Mutations in a minibinder against an archaeal DUF488 domain-containing protein

Target, the DUF488 protein or possibly one domain of it: MQTSNFARSGSHPRAVAISRTRPRGWTGRIYEPLAPPWRLLAEALSGEIDEEEYIRRYRAEVLSKLDPAAVYADLGEDAVLLCWENSGAFCHRRLVAEWFEEALGILVLEVDVVGSADPKQTRLLGFLFQPPKEVK

Starting binder, 76 residues: NPQLNRDFYEVYGLLIKVGMEEDEQIDYDIYKEVNKPGLSKAEREDFEDINRILVRTFRRRGRARRRELRRLGLLQ

Backbone model:
């Protein structure tokens, strides 16, 4: 199981959308139970809550109500879980990956930027979205 | 390197456009939730409040993003 975004893995045969919305014309699989609740999403996007509060809310409102073994079985071991955000940006797919690792001992890795797209565009995206060198 | 600079502007413009597409899909989908048949009065009022928050947010972000695309020469 891996995580990615629509730009890199939207055509993957095992792609599963776990975002509240999808790109126009999305025909792939959707797994609604992992999508952020509408109010939580709105409060995060408006800036009413910060990342720390979003993490707490997503865990309490979504993950705590789900059985990780049952969800993993539903998704399938080869699933690629998609949201919109680029690999360097915060997204709830990171919380899902951590949740599977903590509960099941399963390593859920982000798809590498280098391996997913036009090599020229991939190199430029990798350059532009390199993580900060300082930890805050 | 002029080639790398042009490529950076193109990629940066694509990222802005992806963010605009996401906002448009969120706006479309919350509108669908508000108008979904079978909602209770309380559910509909909750989605209407959520929609107001998102509309205000996306108007502000949309204006900022379009200004940036125009500055970069990537919007007609």
């Amino acid at each position: 199981m891996q995580t990615s975004n629509f730009a890199r893995s939207g055509s993957h045969p095992r792609a599963v959308a776990i975002s509240r919305t999808r790109p126009r014309g999305w025909t792939g699989r959707i797994y609604e139970p992992l999508a952020p609740p509408w109010r939580l999403l709105a409060e995060a996007l408006s800036g009413e809550i910060d990342e720390e509060e979003y993490i707490r809310r997503y865990r309490a409102e979504v993950l705590s109500k789900l059985d990780p073994a049952a969800v993993y079985a539903d998704l399938g071991e080869d699933a690629v879980l998609l949201c919109w955000e680029n690999s360097g940006a915060f997204c709830h797919r990171r919380l899902v990956a951590e949740w599977f690792e903590e509960a099941l001992g399963i390593l859920v890795l982000e798809v590498d930027v280098v391996g997913s797209a036009d090599p020229k565009q991939t190199r430029l995206l990798g350059f532009l979205f390199q993580p900060p060198k300082e930890v805050k | 390197n002029p080639q790398l600079n042009r490529d950076f502007y193109e990629v940066y413009g694509l990222l802005i456009k992806v963010g605009m597409e996401e906002d448009e899909q969120i706006d479309y989908d919350i509108y669908k939730e508000v108008n979904k048949p079978g909602l209770s009065k309380a559910e509909r009022e909750d989605f209407e409040d959520i929609n107001r928050i998102l509309v205000r947010t996306f108007r502000r972000r949309g204006r900022a993003r379009r200004r940036e695309l125009r500055r970069l020469g990537l919007l007609q």

The site centered on a target helix carrying W38, R39, A42, L45 and S46, beside loops bearing T21 and W84. Binder helix 2 lay against target T21, W38 and W84. Helix 3 followed the target helix, with binder D46 and D49 forming salt bridges to R39, while helix 1 met target L124, L125, L128 and F129. Structures and outcomes alike were computed, not measured, with each effect judged from a predicted interface. Each round mutated the current lead, initially the starting binder.

Round 1. For the Q25F/T57W variant, predicted affinity fell sharply. Binder Q25 in helix 2 had rested on target W84, and binder T57 in helix 3 on target S46. With aromatic rings at both positions, the binder could not be placed reliably. Crowding was a possible cause, but neither mutation could be singled out, and the pair was dropped.

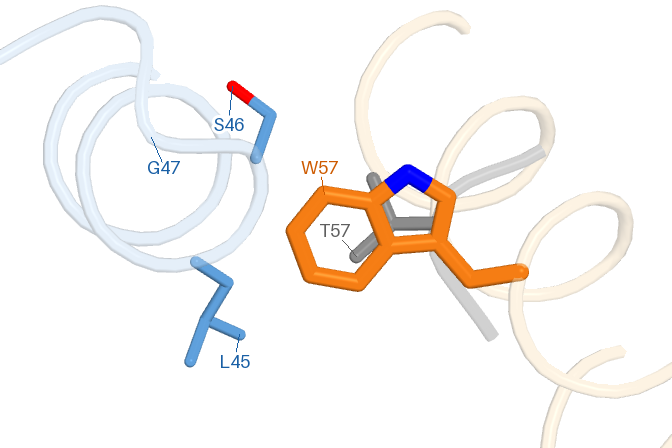
T57W near target L45, S46 and G47, with the variant laid onto the earlier pose, the old side chain gray, the new one orange and target residues blue. Here and below, any dashes link polar atoms that lie close in one sampled model; the text goes by what most predictions agree on, which may be fewer bonds.

Round 2. The E22Y/E33T mutant looked like a large step backward in the prediction. In helix 2, binder Y22 kept the contact with target W84 and removed a negative charge near target E85, while T33 only grazed target W38, against which E33 had rested. The pose shifted, and binder V11 lost target L128. Poorer coverage of W38 may have outweighed any relief of repulsion, although the two effects were not separated. Neither mutation was kept.

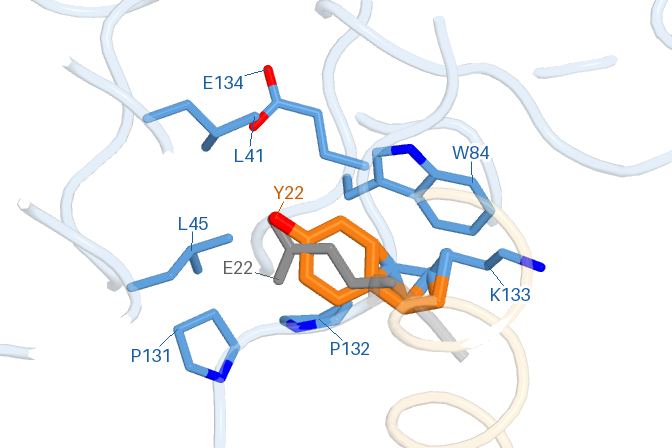
E22Y, shown with target residues including L41, L45, W84 and E134.

Round 3. D46N/T57I was predicted to impair binding severely. In helix 3, asparagine removed the charge that binder D46 had paired with target R39, and isoleucine replaced the hydroxyl-bearing T57 beside target S46. No dependable pose emerged. Either loss of polar character could have been responsible, and the starting binder remained the lead.

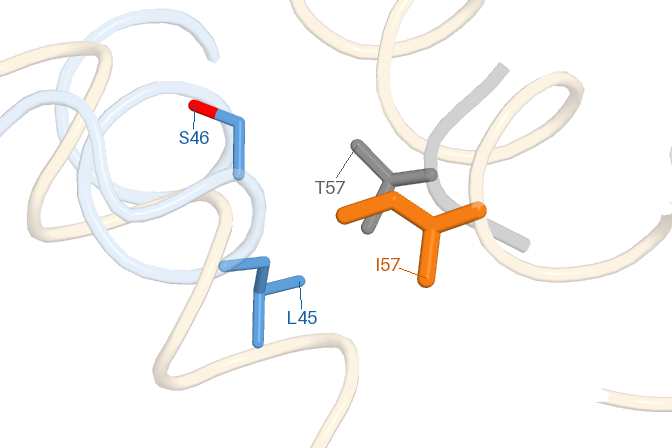
T57I beside target L45 and S46, with the variant laid onto the earlier pose.

Round 4. Predicted binding improved after I26L. Binder I26 in helix 2 had contacted target T21 and W38, and leucine kept these while also reaching R20 and L41. Binder Q25 gained target T21, although binder F58 loosened from target L45. Leucine branches farther from the backbone than isoleucine, which may have helped it fill the space in this pose. The variant became the current lead.

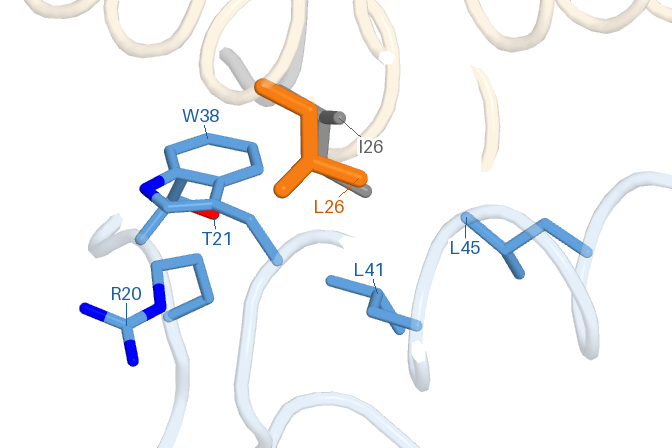
I26L among target R20, T21, W38, L41 and L45.

Round 5. With Q25M, the binder was predicted to hold the target far less firmly. Binder M25 met target T21, R24 and W84 as glutamine had, and binder F58 regained target L45, so the contacts did not explain the loss. A polar amide may have suited the neighboring threonine and arginine better than a thioether. The mutation was discarded.

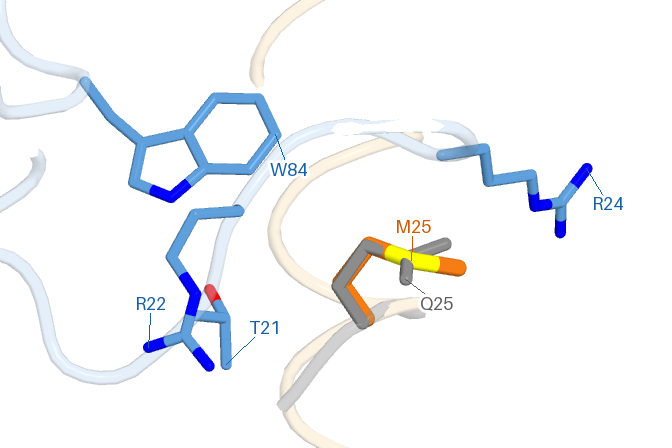
Q25M with target T21, R22, R24 and W84.

Round 6. For the F8I variant, predicted affinity stayed about level. In helix 1, binder F8 had touched target L128, whereas isoleucine touched F127, and binder V18 lost target W84. One hydrophobic contact apparently substituted for another, suggesting that the ring was dispensable. The lead was unchanged.

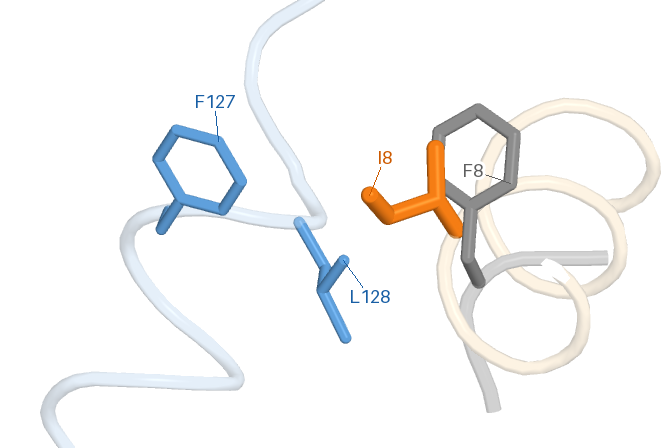
F8I beside target F127 and L128.

Round 7. The L54K mutant looked like a major setback in the model. Binder L54 in helix 3 had sat against target W38 and A42, and with lysine there the binding arrangement became uncertain. Burying a charge against these nonpolar side chains would be costly, which probably accounted for the result. Leucine was retained.

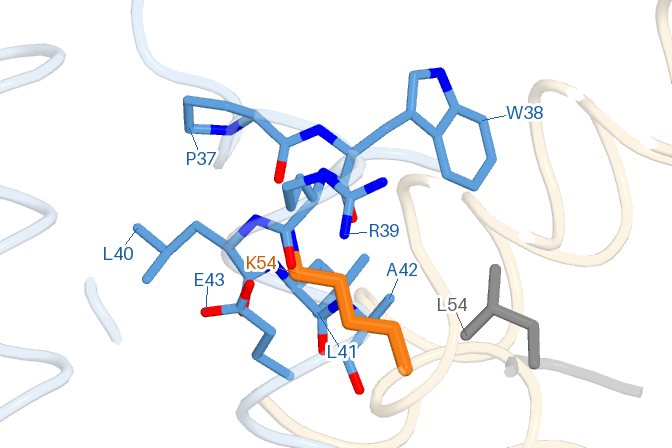
L54K near target W38, R39, L41 and A42, with the variant laid onto the earlier pose.

Round 8. V55L was predicted to make little difference. Although it adjoined L54 in helix 3, binder position 55 made no consistent target contact as either valine or leucine. A conservative exchange outside the interface presumably had little to act on, and it was not carried forward.

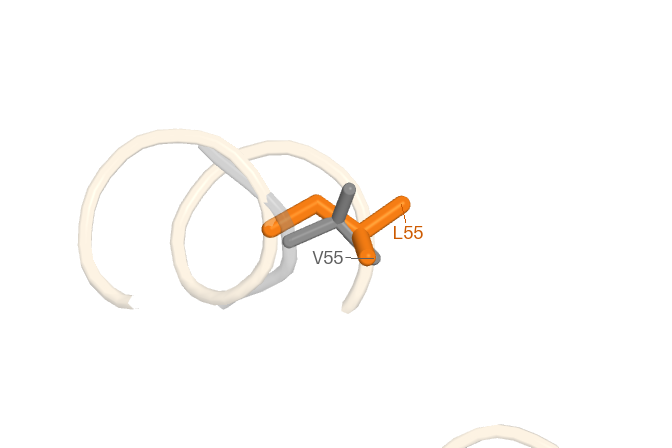
V55L, with no target residue close enough to be drawn.

Round 9. Predicted binding remained comparable after V11Y. Binder V11 in helix 1 had nestled against target L124, L125 and L128, while the larger, more polar tyrosine only brushed N86 and Q121. Binder L26 also lost target L41. That these losses cost so little suggested a minor role for the target's leucine-rich patch. The current lead stood.

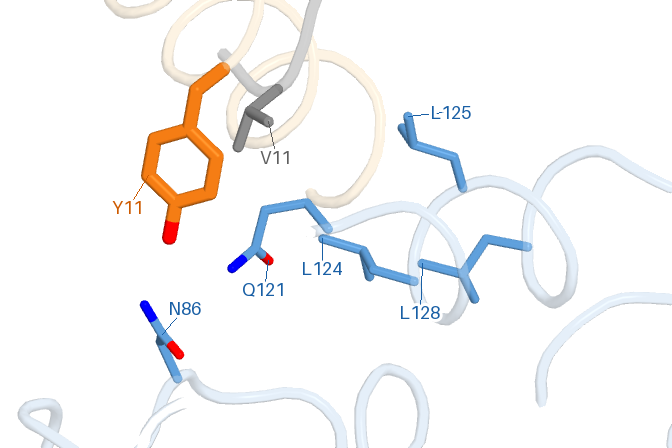
V11Y with target N86, Q121, L124, L125 and L128.

Round 10. With L54V, the modelled binder held the target much less firmly. Binder V54 lost target W38 and scarcely reached A42, and binder L26 lost target R20 and L41. Valine is nonpolar but shorter than leucine, and a poorer helix former. Together with round 7, this implied that the position needed both hydrophobicity and reach. The mutation was dropped.

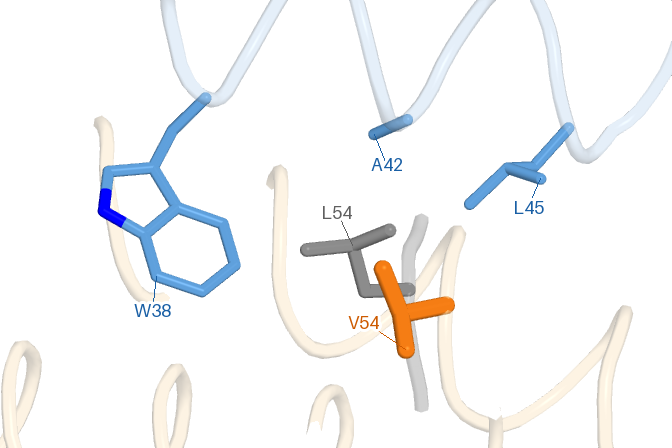
L54V facing target W38, A42 and L45.

Round 11. For the E33W variant, predicted affinity dropped steeply. Binder E33 in helix 2 had lain against target W38, but with tryptophan no trustworthy pose was obtained. Glutamate can lay its methylene groups on a ring while keeping its charge in water, an arrangement that a bulky indole may have been unable to match. E33 was kept.

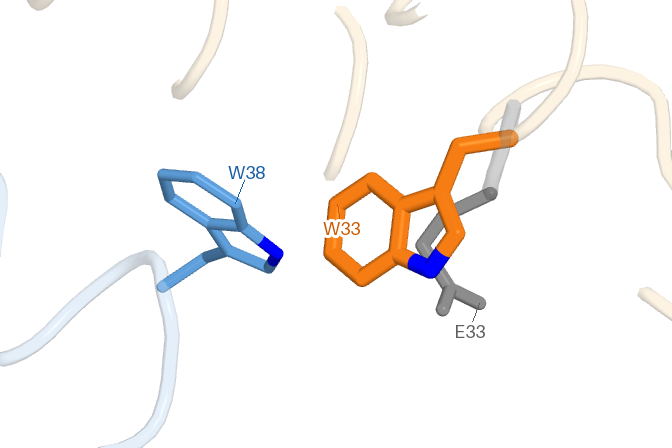
E33W next to target W38.

Round 12. The F58M mutant looked like a step backward in the prediction. Both side chains at this helix 3 position touched target L45 only lightly, but binder Q25 lost target T21, and binder L26 lost target R20 and L41. The rigid ring may therefore have helped hold helix 2 in place, a role that flexible methionine filled less well. The lead stayed as it was.

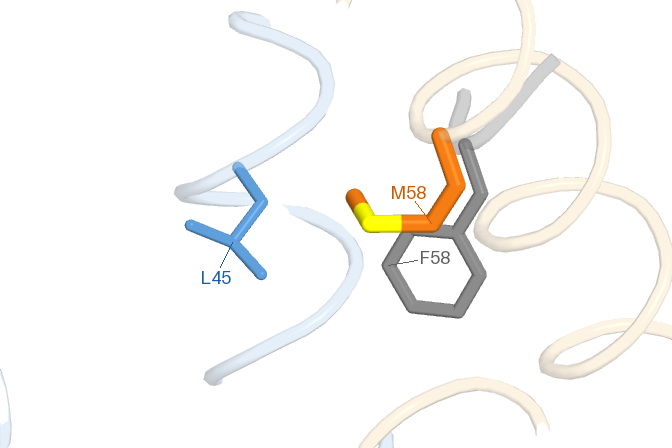
F58M near target L45.

Round 13. F8L was predicted to be roughly neutral. Binder L8 preserved the contact with target L128 and added F127, without evident benefit. As in round 6, an aliphatic side chain appeared to serve about as well as phenylalanine in this part of helix 1. It was not adopted.

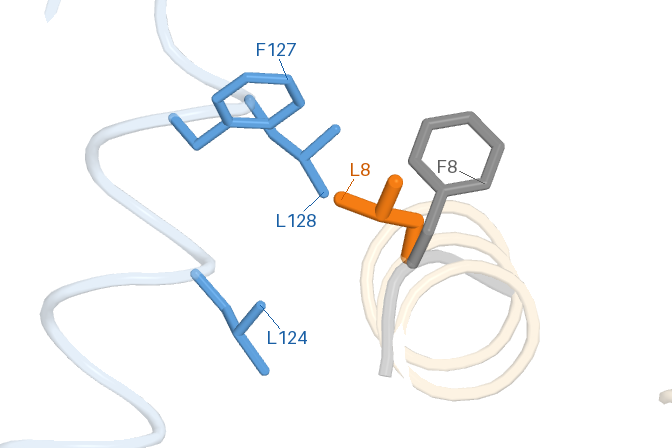
F8L with target L124, F127 and L128.

Round 14. Predicted binding was about the same after T57A. Binder T57 had contacted target L45 and S46, and alanine kept only L45. Binder R60 gained a hydrogen bond to the backbone of target L45, possibly in compensation, while binder V11 lost target L128. The threonine hydroxyl thus seemed inessential, although this did not establish whether the larger residues of rounds 1 and 3 had been harmful. The lead was unchanged.

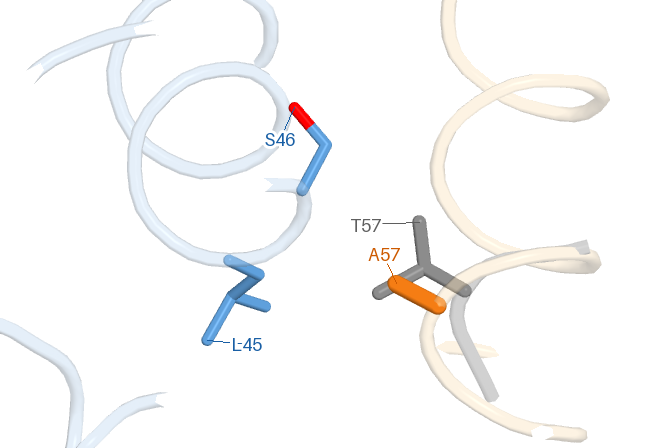
T57A beside target L45 and S46.

Round 15. With E24M/L26I, the binder was predicted to hold the target more firmly. In helix 2, binder E24 had only skimmed target R24, and M24 made no consistent contact. The restored binder I26 kept target T21 and W38 but gave up R20 and L41. The pose shifted, bringing binder F58 onto target L45, while binder V11, V18 and E21 lost target L128, W84 and P23, respectively. These contacts did not readily explain the gain. Methionine may have acted indirectly, by steadying the helix or thinning a run of acidic residues. The variant became the current lead.

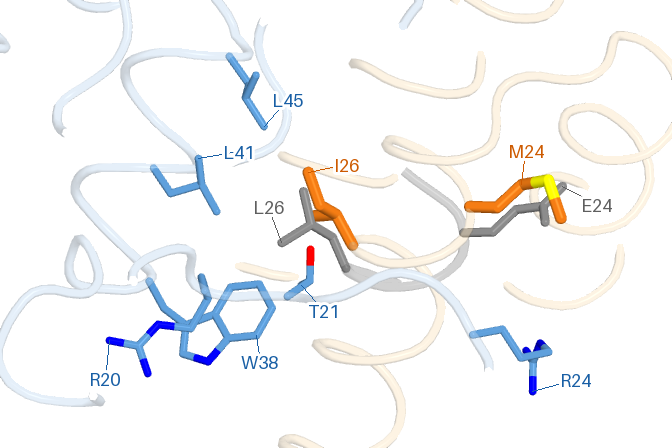
E24M/L26I with target R20, T21, R24, W38, L41 and L45.

Round 16. For Q25M on this lead, predicted affinity fell. Binder M25 contacted target R24 and W84 as glutamine had, although the pose shifted. The penalty was milder than in round 5, but again the contacts left it unexplained, consistent with a preference for the polar amide. Glutamine was retained.

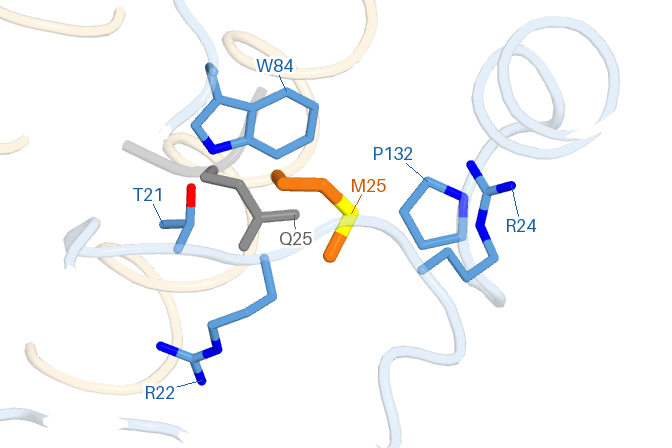
Q25M near target T21, R22, R24 and W84, with the old binder laid onto the new pose.

The best design overall came from round 15: NPQLNRDFYEVYGLLIKVGMEEDMQIDYDIYKEVNKPGLSKAEREDFEDINRILVRTFRRRGRARRRELRRLGLLQ

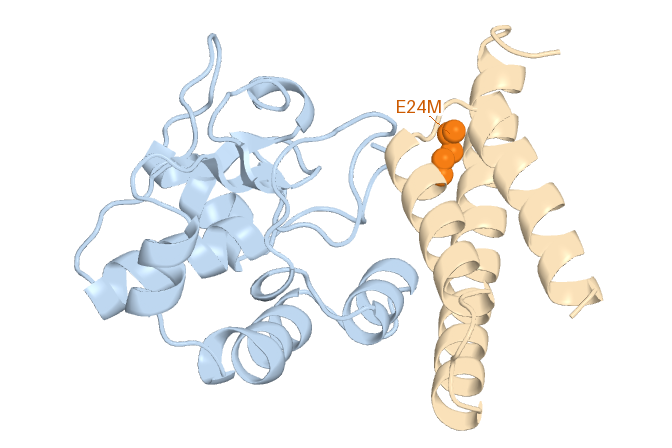
The final complex, with the target pale blue, the binder pale orange and the side chain that differs from the start as orange spheres.

This design had a confidently modelled interface and was predicted to bind better than the starting binder. Because position 26 had reverted, E24M was the only difference and accounted for that net gain. Leucine at 26 had helped alongside E24 but was not tried with M24.

The predictions favored a binder that surrounded target W38, here with I26, D29, I30 and E33 from helix 2 and F47, I50 and L54 from helix 3. They favored leucine at binder position 54 against target W38 and A42, phenylalanine at 58 by target L45, and glutamine at 25 by target R24 and W84. Position 26 accepted isoleucine or leucine, and methionine was preferred to glutamate at 24. Binder D46 and D49 supplied acidic partners for target R39, although neither was tested alone. Positions 8, 11 and 55 tolerated the mutations tried, as did 57 with alanine, and helix 1 finally held on only through a hydrogen bond from Y12 to target R24. The predictions argued against lysine or valine at 54, tryptophan at 33, and methionine at 25 or 58.